The target is dCTP deaminase.

Target sequence: MILSDADILRRLEQGDLVVEPLDDPDIQIQPASVDLRLGHEFLEFQHANIPCIHPNSEDEVSDYVEETVIEEGGEFILHPGDFVLGTTHERVAIPDDLIAHVEGRSSLGRLAIVVHATAGLCDPGYEGQITLELSNLGTAPVALTPGMRISQLTFTELKTPADRPYGAERGSKYQGQSGPQASKIQGDREFGGDQ

Starting minibinder sequence: GPYDPDSPQARMLARMRQIIEIIAAVSAKTATPKERAMLAELRRLADEADRKLRAGDRNGFNETFTEIFYLLLAFLRRRKQ

Predicted structure:
């Protein structure tokens, strides 16, 4: 069953579902979803249509890859053709009885802006921000404002809570912190992808 | 489910691998021992993300890709010194 706004609010109040900061719940909580906002840090990968590496030239790493941090009230200019990564402003924590889907917003699609999350699904036990690929498939640059609503989460209730939620034995204190070894996938390796 | 090389996740990882190699090549003559270690770790994390993606480990892929993102930020900040 997909959670309604009332269900989402109840779970947030219980503290097992976390979406924080939730600076504007009156706007961000929708009838069956939570809108997520664009963060302030971006990685831009800038190179010509034909990447030509000049190892003996004056080229610097910053000619190809640049971190951009946009101040409050500023704009990030998303150019056609660039590969750009950002994150959500919010961190999320998914309890053991929910799964979350990360979806784009239709208003951005009409501007030819495609937003892909690295995880289209956040399994039970997921904790952290969500990394976003930002693409402009149009012909003109588009300005994005950190803090704008960029994606949304929908939550589906599991029939029973997961016995083995992802990352349950560790707390997530810092975005980008390396987790323990990957889940126990020995069974998957034994079946070797011969599906 | 089956691995899909055309998924957005597979495309993002392929692009990230290419960027890691461009950075390694461009910085080869000037990289410090610490920066070389960071590049080696970026490559290891890319391999780990690929294994997780092929294994259908969605959260593992996302965690590892996020680690790549922040390690790359740390590398870029160090290069500004």
């Amino acid at each position: 069953m997909i959670l309604s706004d009332a269900d989402i609010l109840r779970r947030l109040e219980q503290g097992d579902l976390v979406v924080e900061p939730l600076d504007d719940p009156d706007i961000q909580i929708q009838p069956a979803s939570v809108d997520l906002r664009l963060g302030h840090e971006f990685l831009e990968f800038q190179h010509a249509n034909i990447p030509c590496i000049h190892p003996n030239s004056e080229d610097e790493v910053s000619d190809y890859v640049e971190e951009t941090v946009i101040e409050e009230g500023g704009e990030f200019i998303l150019h056609p053709g660039d590969f750009v990564l950002g994150t959500t402003h919010e961190r999320v924590a998914i309890p053991d009885d929910l799964i979350a889907h990360v979806e784009g917003r239709s208003s951005l699609g009409r501007l030819a802006i495609v937003v892909h999350a690295t995880a289209g699904l956040c399994d039970p036990g997921y904790e952290g921000q969500i990394t976003l690929e930002l693409s402009n498939l149009g012909t003109a640059p588009v300005a994005l404002t950190p803090g704008m609503r960029i994606s949304q989460l929908t939550f589906t209730e599991l029939k029973t809570p997961a016995d083995r939620p992802y990352g349950a034995e560790r707390g997530s204190k810092y975005q980008g912190q390396s987790g323990p070894q990957a889940s126990k996938i020995q069974g998957d390796r034994e079946f070797g992808g011969d599906q | 489910g089956p691995y899909d090389p055309d998924s957005p996740q597979a495309r993002m990882l392929a692009r990230m691998r290419q960027i890691i190699e461009i950075i390694a090549a461009v910085s080869a003559k000037t990289a410090t021992p610490k920066e070389r270690a960071m590049l080696a770790e970026l490559r290891r994390l890319a391999d780990e993300a690929d294994r997780k993606l092929r294994a259908g480990d969605r959260n593992g892929f996302n965690e590892t890709f996020t680690e790549i993102f922040y390690l790359l930020l740390a590398f870029l900040r160090r290069r500004k010194q």

All structures and binding effects described here were computed rather than measured, and they may be mistaken.

## Candidate 1

The binder was edited from P to S at position 8, I to H at position 23, and N to S at position 59. Computed binding went down sharply against the starting design, which remained the incumbent. Binder P8 had rested on target H116, I23 on target V61 and V65, and N59 had hydrogen-bonded to the backbone of target D123. The candidate could not be placed reliably on the target, so no new contacts were available to explain the loss.

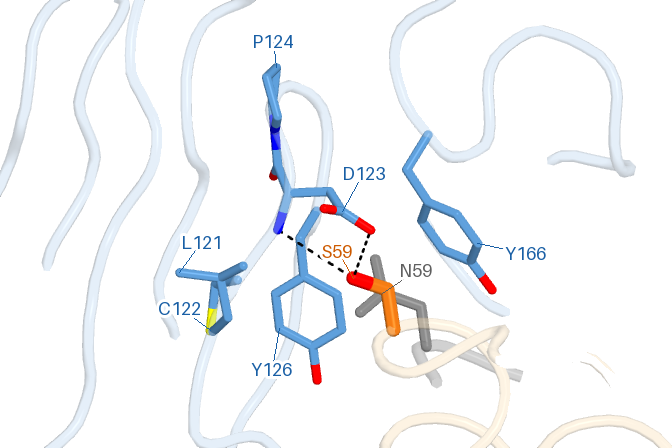
N to S at position 59 near target D123, Y126 and Y166, with the old side chain gray, the new one orange and target residues blue. Each close-up shows one of several predicted models, with close polar atoms joined by dashes; a bond that most other predictions lack is treated as absent in the text.

## Candidate 2

The edits were A to I at position 25, A to G at position 55, and T to V at position 66. Together they were predicted to be harmless, but were not kept. Binder I25 reached target P55, while position 55 of the binder stayed off the interface. Lacking threonine's hydroxyl, V66 lost the hydrogen bond to target T131, a cost that was apparently small or offset.

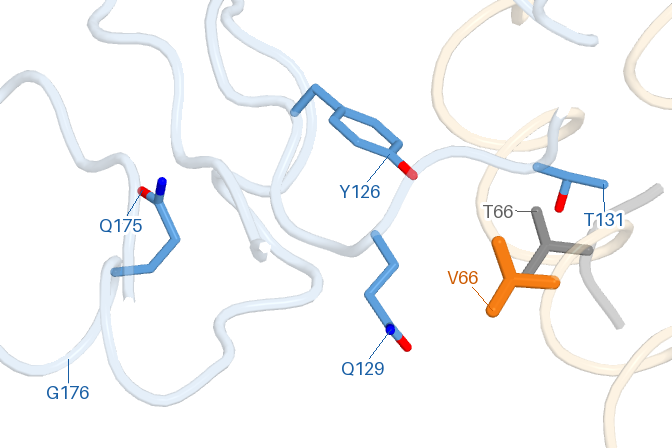
T to V at position 66, with target Y126, Q129 and T131.

## Candidate 3

This candidate combined M to V at position 12, N to F at position 59, and L to M at position 76. It was predicted to bind worse and was dropped. Binder V12 exchanged target T118 for F83, and M76 exchanged target E67 for V61. F59 still lay against target D123 and Y166, but its ring could not donate asparagine's hydrogen bond. The neighboring salt bridge from binder R58 to target D123 also disappeared, so lost polar contacts may have contributed.

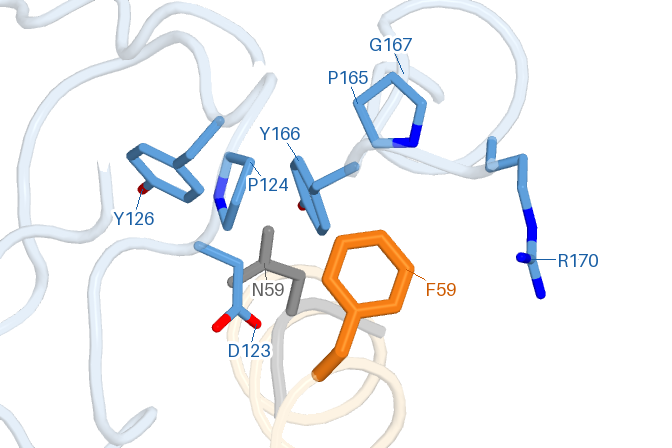
N to F at position 59, with target D123, Y126 and Y166.

## Candidate 4

A single edit, P to H at position 2, left computed binding about level, and the incumbent stayed. Neither side chain made lasting target contact from this loop near the binder's N terminus.

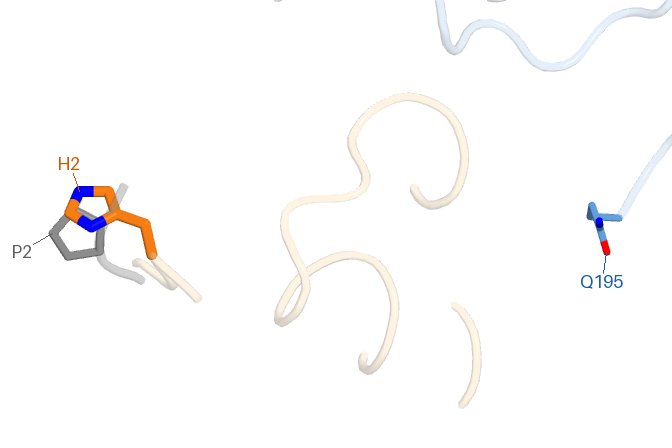
P to H at position 2, with target Q195.

## Candidate 5

Next came I to L at position 22, V to L at position 26, and N to H at position 62. The set was predicted to be harmless and was not adopted. Both leucines kept the first helix against target Y64. On the third helix, H62 preserved hydrogen bonds to target T118 and Y126 while reaching I130 and T131. Each replacement seemed to do much the same job as its predecessor.

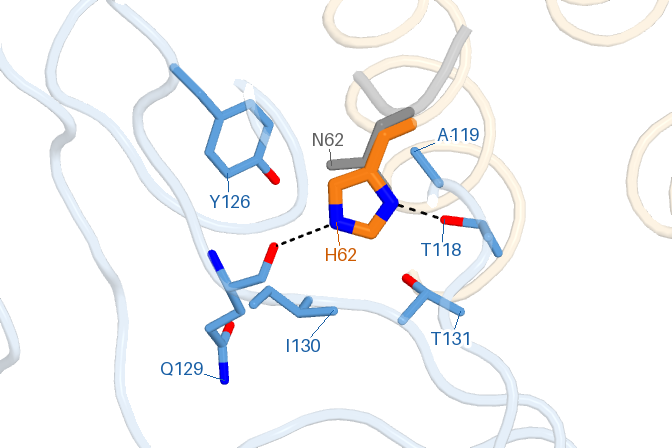
N to H at position 62, with target T118, Y126, I130 and T131.

## Candidate 6

The edits were R to V at position 15, I to V at position 23, and L to V at position 76. The modelled interaction got stronger, making this the incumbent. Binder V15 retained target F83, V23 retained target V61 but released V65, and V76 retained target V65 and E67. Nearby, binder R79 gained contact with target V61, and K80 hydrogen-bonded to the backbone of target E67. Smaller side chains may have let the helix end settle closer, though no edit was tested alone.

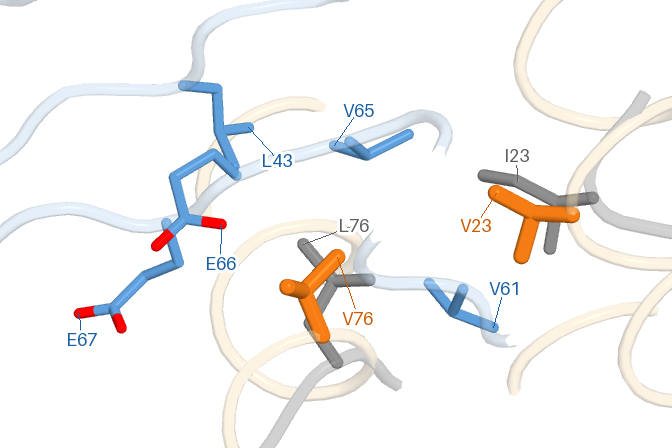
L to V at position 76 and I to V at position 23, with target V61, V65 and E67.

## Candidate 7

Changing L to K at position 72 produced a large predicted loss, and the edit was discarded. From the third helix, leucine had nestled against target L43 and F45. The lysine variant had no dependable bound structure. The likely cause was a charged group on a hydrophobic patch, where it would shed water without finding a partner.

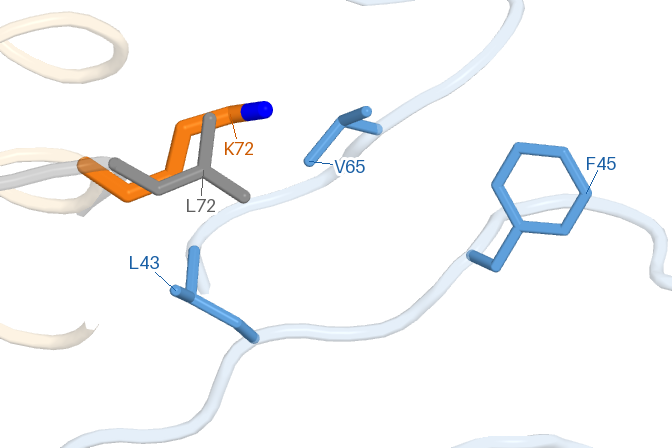
L to K at position 72, with target L43, F45 and V65.

## Candidate 8

The third helix received F to V at position 69, R to E at position 79, and K to R at position 80. The candidate was predicted to bind far worse and was set aside. Binder F69 had covered target L43, L85, G86 and T87, whereas valine reached only L85. E79 still touched target V61, but R80 moved to target S62, giving up a salt bridge and hydrogen bond to E67. The whole binder shifted, plausibly because both an aromatic anchor and a polar tether were gone.

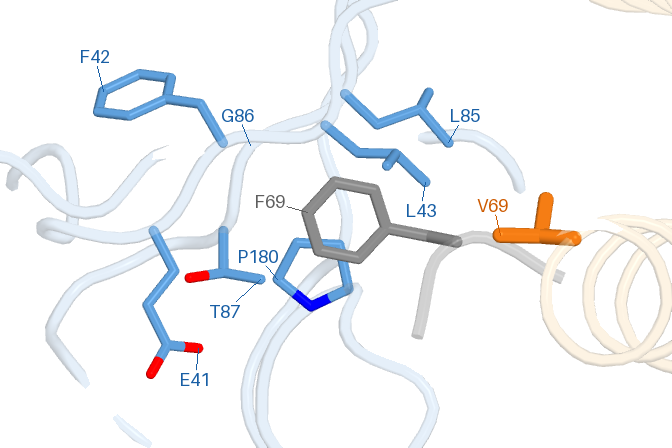
F to V at position 69, with target L43, L85, G86 and T87.

## Candidate 9

The lone edit, E to M at position 63, was predicted to be helpful and entered the incumbent. Glutamate on the third helix had touched and hydrogen-bonded to target Y166. Methionine gave up that bond but spread across target Y126, E127 and Y166. Its flexible, nonpolar chain probably suited the two tyrosine rings, and it removed a negative charge near target E127.

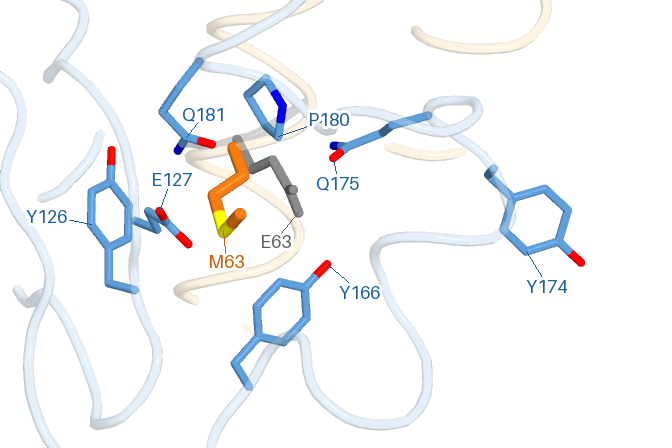
E to M at position 63, with target Y126, E127 and Y166.

## Candidate 10

This candidate carried G to S at position 60, L to R at position 72, and L to M at position 73. Computed binding went down steeply, and the incumbent stood. Binder G60 had lacked a steady partner, while both leucines had contacted target L43. No trustworthy complex emerged, but by analogy with candidate 7, the charge at position 72 was the leading suspect.

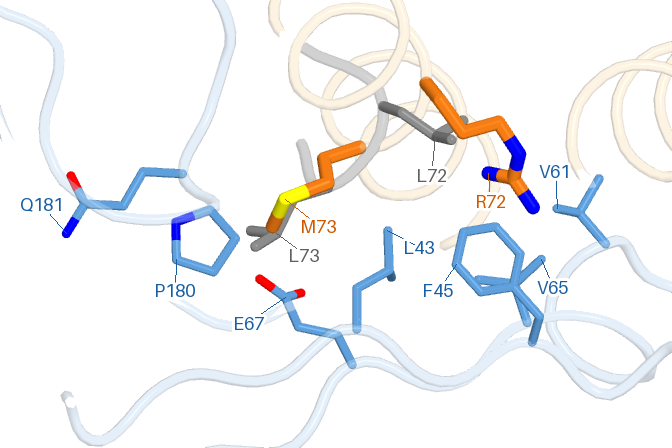
L to M at position 73 and L to R at position 72, with target L43, F45 and E67.

## Candidate 11

On the second helix, R to W at position 44 was predicted to be harmless and was not retained. Arginine had grazed target Y174, and tryptophan lay against target G179 and P180. The new contact brought no evident benefit.

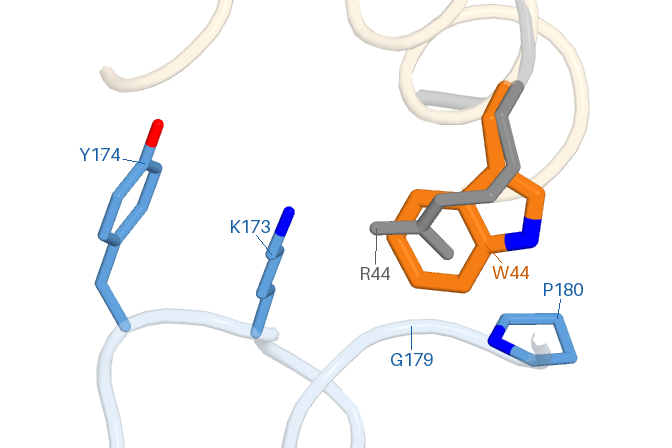
R to W at position 44, with target Y174, G179 and P180.

## Candidate 12

The edits were V to R at position 15, A to P at position 25, and N to S at position 62. They brought a large predicted gain and were all carried forward. Restored R15 contacted target F83, as valine had, and P25 only brushed target I53. In the previous incumbent, binder N62 had merely touched target A119. S62 added packing and hydrogen bonds with target T118 and Y126, bonds that asparagine had made in the starting design.

Elsewhere, binder Q9 bonded to the backbone of target A117 and M16 met target F45, although R11 lost its salt bridge to target E133. The small serine may have fitted more closely, or proline may have adjusted the first helix, but their contributions could not be separated.

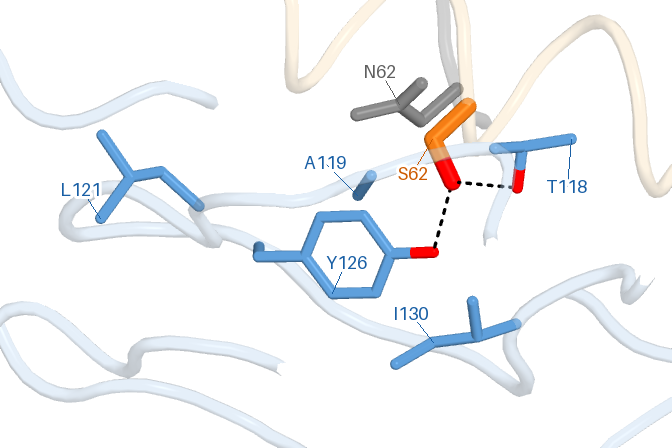
N to S at position 62, with target T118, A119 and Y126.

## Candidate 13

With R to L at position 15, I to V at position 19, and R to L at position 44, the modelled interaction got weaker, so none was kept. Binder L15 still met target F83, and position 44 remained out of contact. The shorter V19 held target F45 and V65 but lost Y64, while binder M16 left target F45. Looser packing along the first helix was a possible cause.

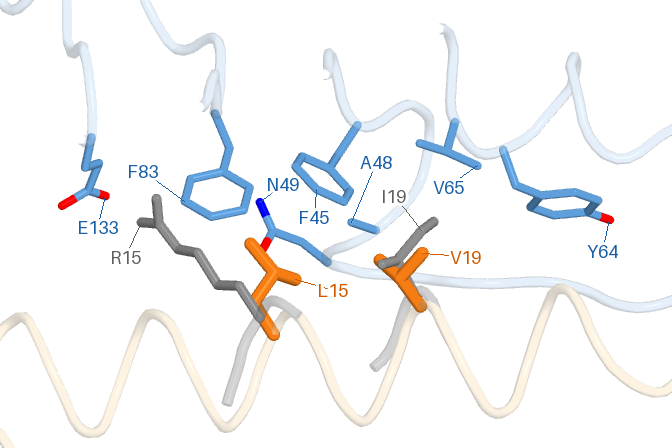
I to V at position 19 and R to L at position 15, with target F45, Y64, V65 and F83.

## Candidate 14

The edits R to L at position 58, F to L at position 69, and V to L at position 76 were jointly predicted to be harmful and were dropped. Binder L58 lost arginine's contact with target L121 and its salt bridge to D123. L69 kept target L43 and L85 but no longer reached G86 or T87, and L76 lost target E66. As in candidate 8, an aliphatic residue seemed an incomplete substitute for the broad phenyl ring.

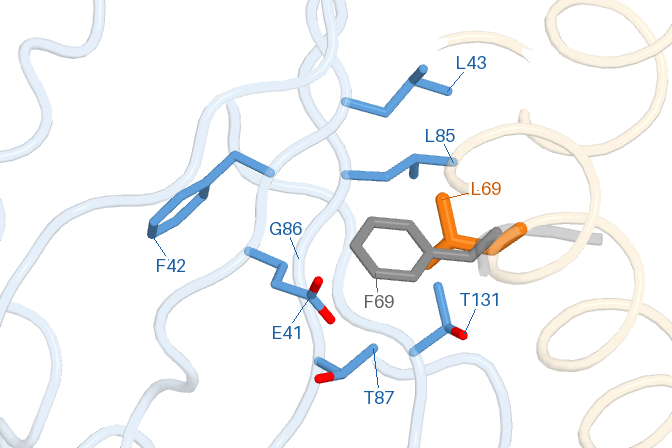
F to L at position 69, with target L43, L85, G86 and T87.

## Candidate 15

This candidate joined R to I at position 15, I to Y at position 19, and Y to F at position 70. It was predicted to bind worse, leaving the incumbent in place. Binder I15 stayed on target F83, and Y19 added a hydrogen bond to the backbone of target Q46. F70 still lay on target T87 and Q129 but had no hydroxyl to bond with them. That loss, together with the broken salt bridge from binder R58 to target D123, may have outweighed the new bond.

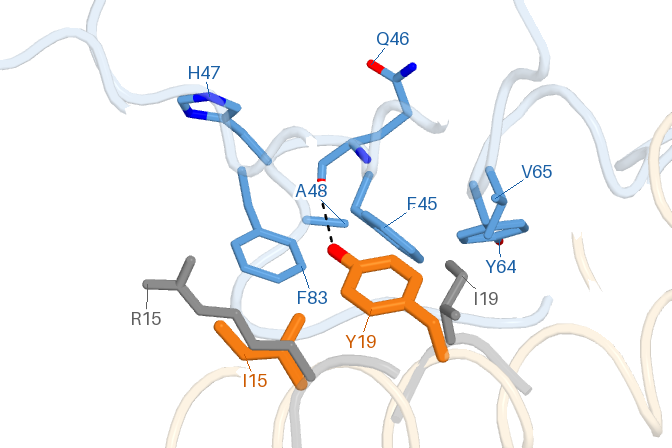
I to Y at position 19 and R to I at position 15, with target F45, Q46, Y64 and F83.

## Candidate 16

The edits were K to E at position 34, T to N at position 66, and Y to H at position 70. Computed binding went down, and they were not adopted. Binder E34 settled against target F191. N66 kept a hydrogen bond to target T131 but lost the bond to its backbone and the packing on Q129. H70 bonded to target Q129 but left T87. Polarity alone apparently could not replace the original shapes.

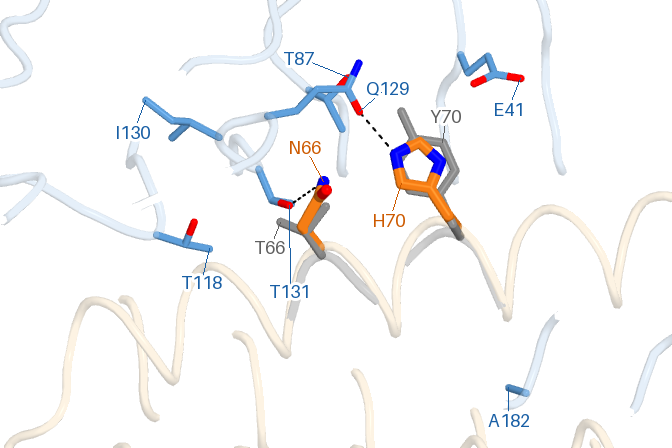
Y to H at position 70 and T to N at position 66, with target T87, Q129 and T131.

## Candidate 17

The binder received R to N at position 58, N to S at position 59, and V to L at position 76. Computed binding was essentially unchanged, and the incumbent stayed. N58 surrendered the salt bridge to target D123, but S59 hydrogen-bonded to that side chain and to the backbones of target L121 and D123, perhaps compensating. L76 kept valine's partners. This tolerance suggested that serine at position 59 was not by itself behind the loss in candidate 1.

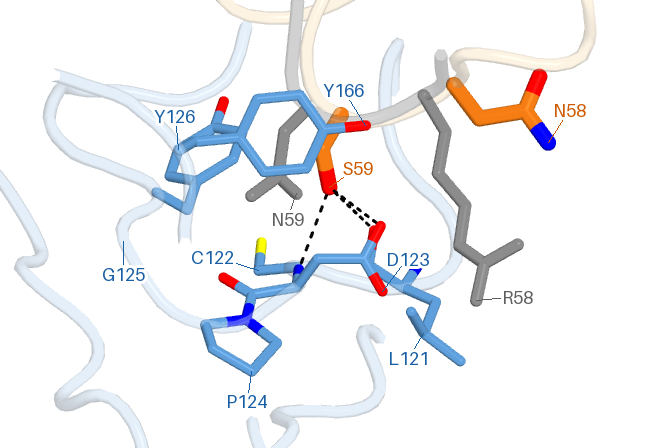
N to S at position 59 and R to N at position 58, with target L121, D123 and Y126.

## The resulting design

Candidate 12 was the best overall and was predicted to bind far better than the start. It carried I to V at position 23, A to P at position 25, N to S at position 62, E to M at position 63, and L to V at position 76.

Final sequence: GPYDPDSPQARMLARMRQIIEIVAPVSAKTATPKERAMLAELRRLADEADRKLRAGDRNGFSMTFTEIFYLLLAFVRRRKQ

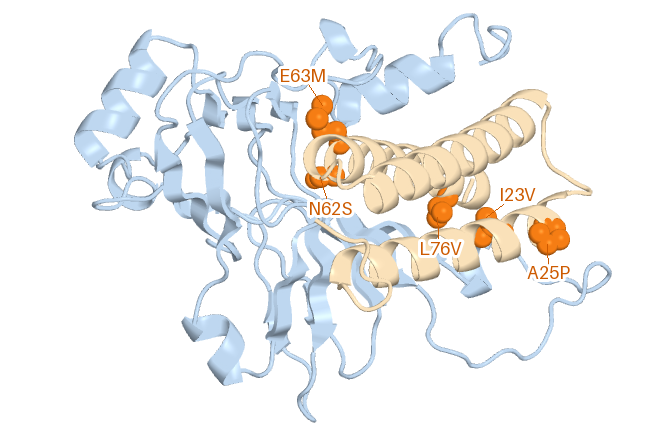
The final complex, with the target pale blue, the binder pale orange and side chains that differ from the start as orange spheres.

The predictions favored a hydrophobic center on the binder's third helix, with aromatic F69 over target L43 and L85, and L72 beside target L43. Methionine at position 63, against target Y126 and Y166, was the only predicted gain traced to a single edit. Evidence from combined edits favored hydroxyl groups nearby: S62 for target T118 and Y126, T66 for target T131, and Y70 for target T87 and Q129. It also favored polar partners for target D123 at binder positions 58 and 59, isoleucine at 19 against target F45 and Y64, and compact nonpolar residues at 23 and 76 near target V61 and V65.

The clearest thing to avoid was a positive charge at binder position 72. Shrinking F69, replacing Y70 and leaving target D123 without polar partners also accompanied predicted losses, though always alongside other edits.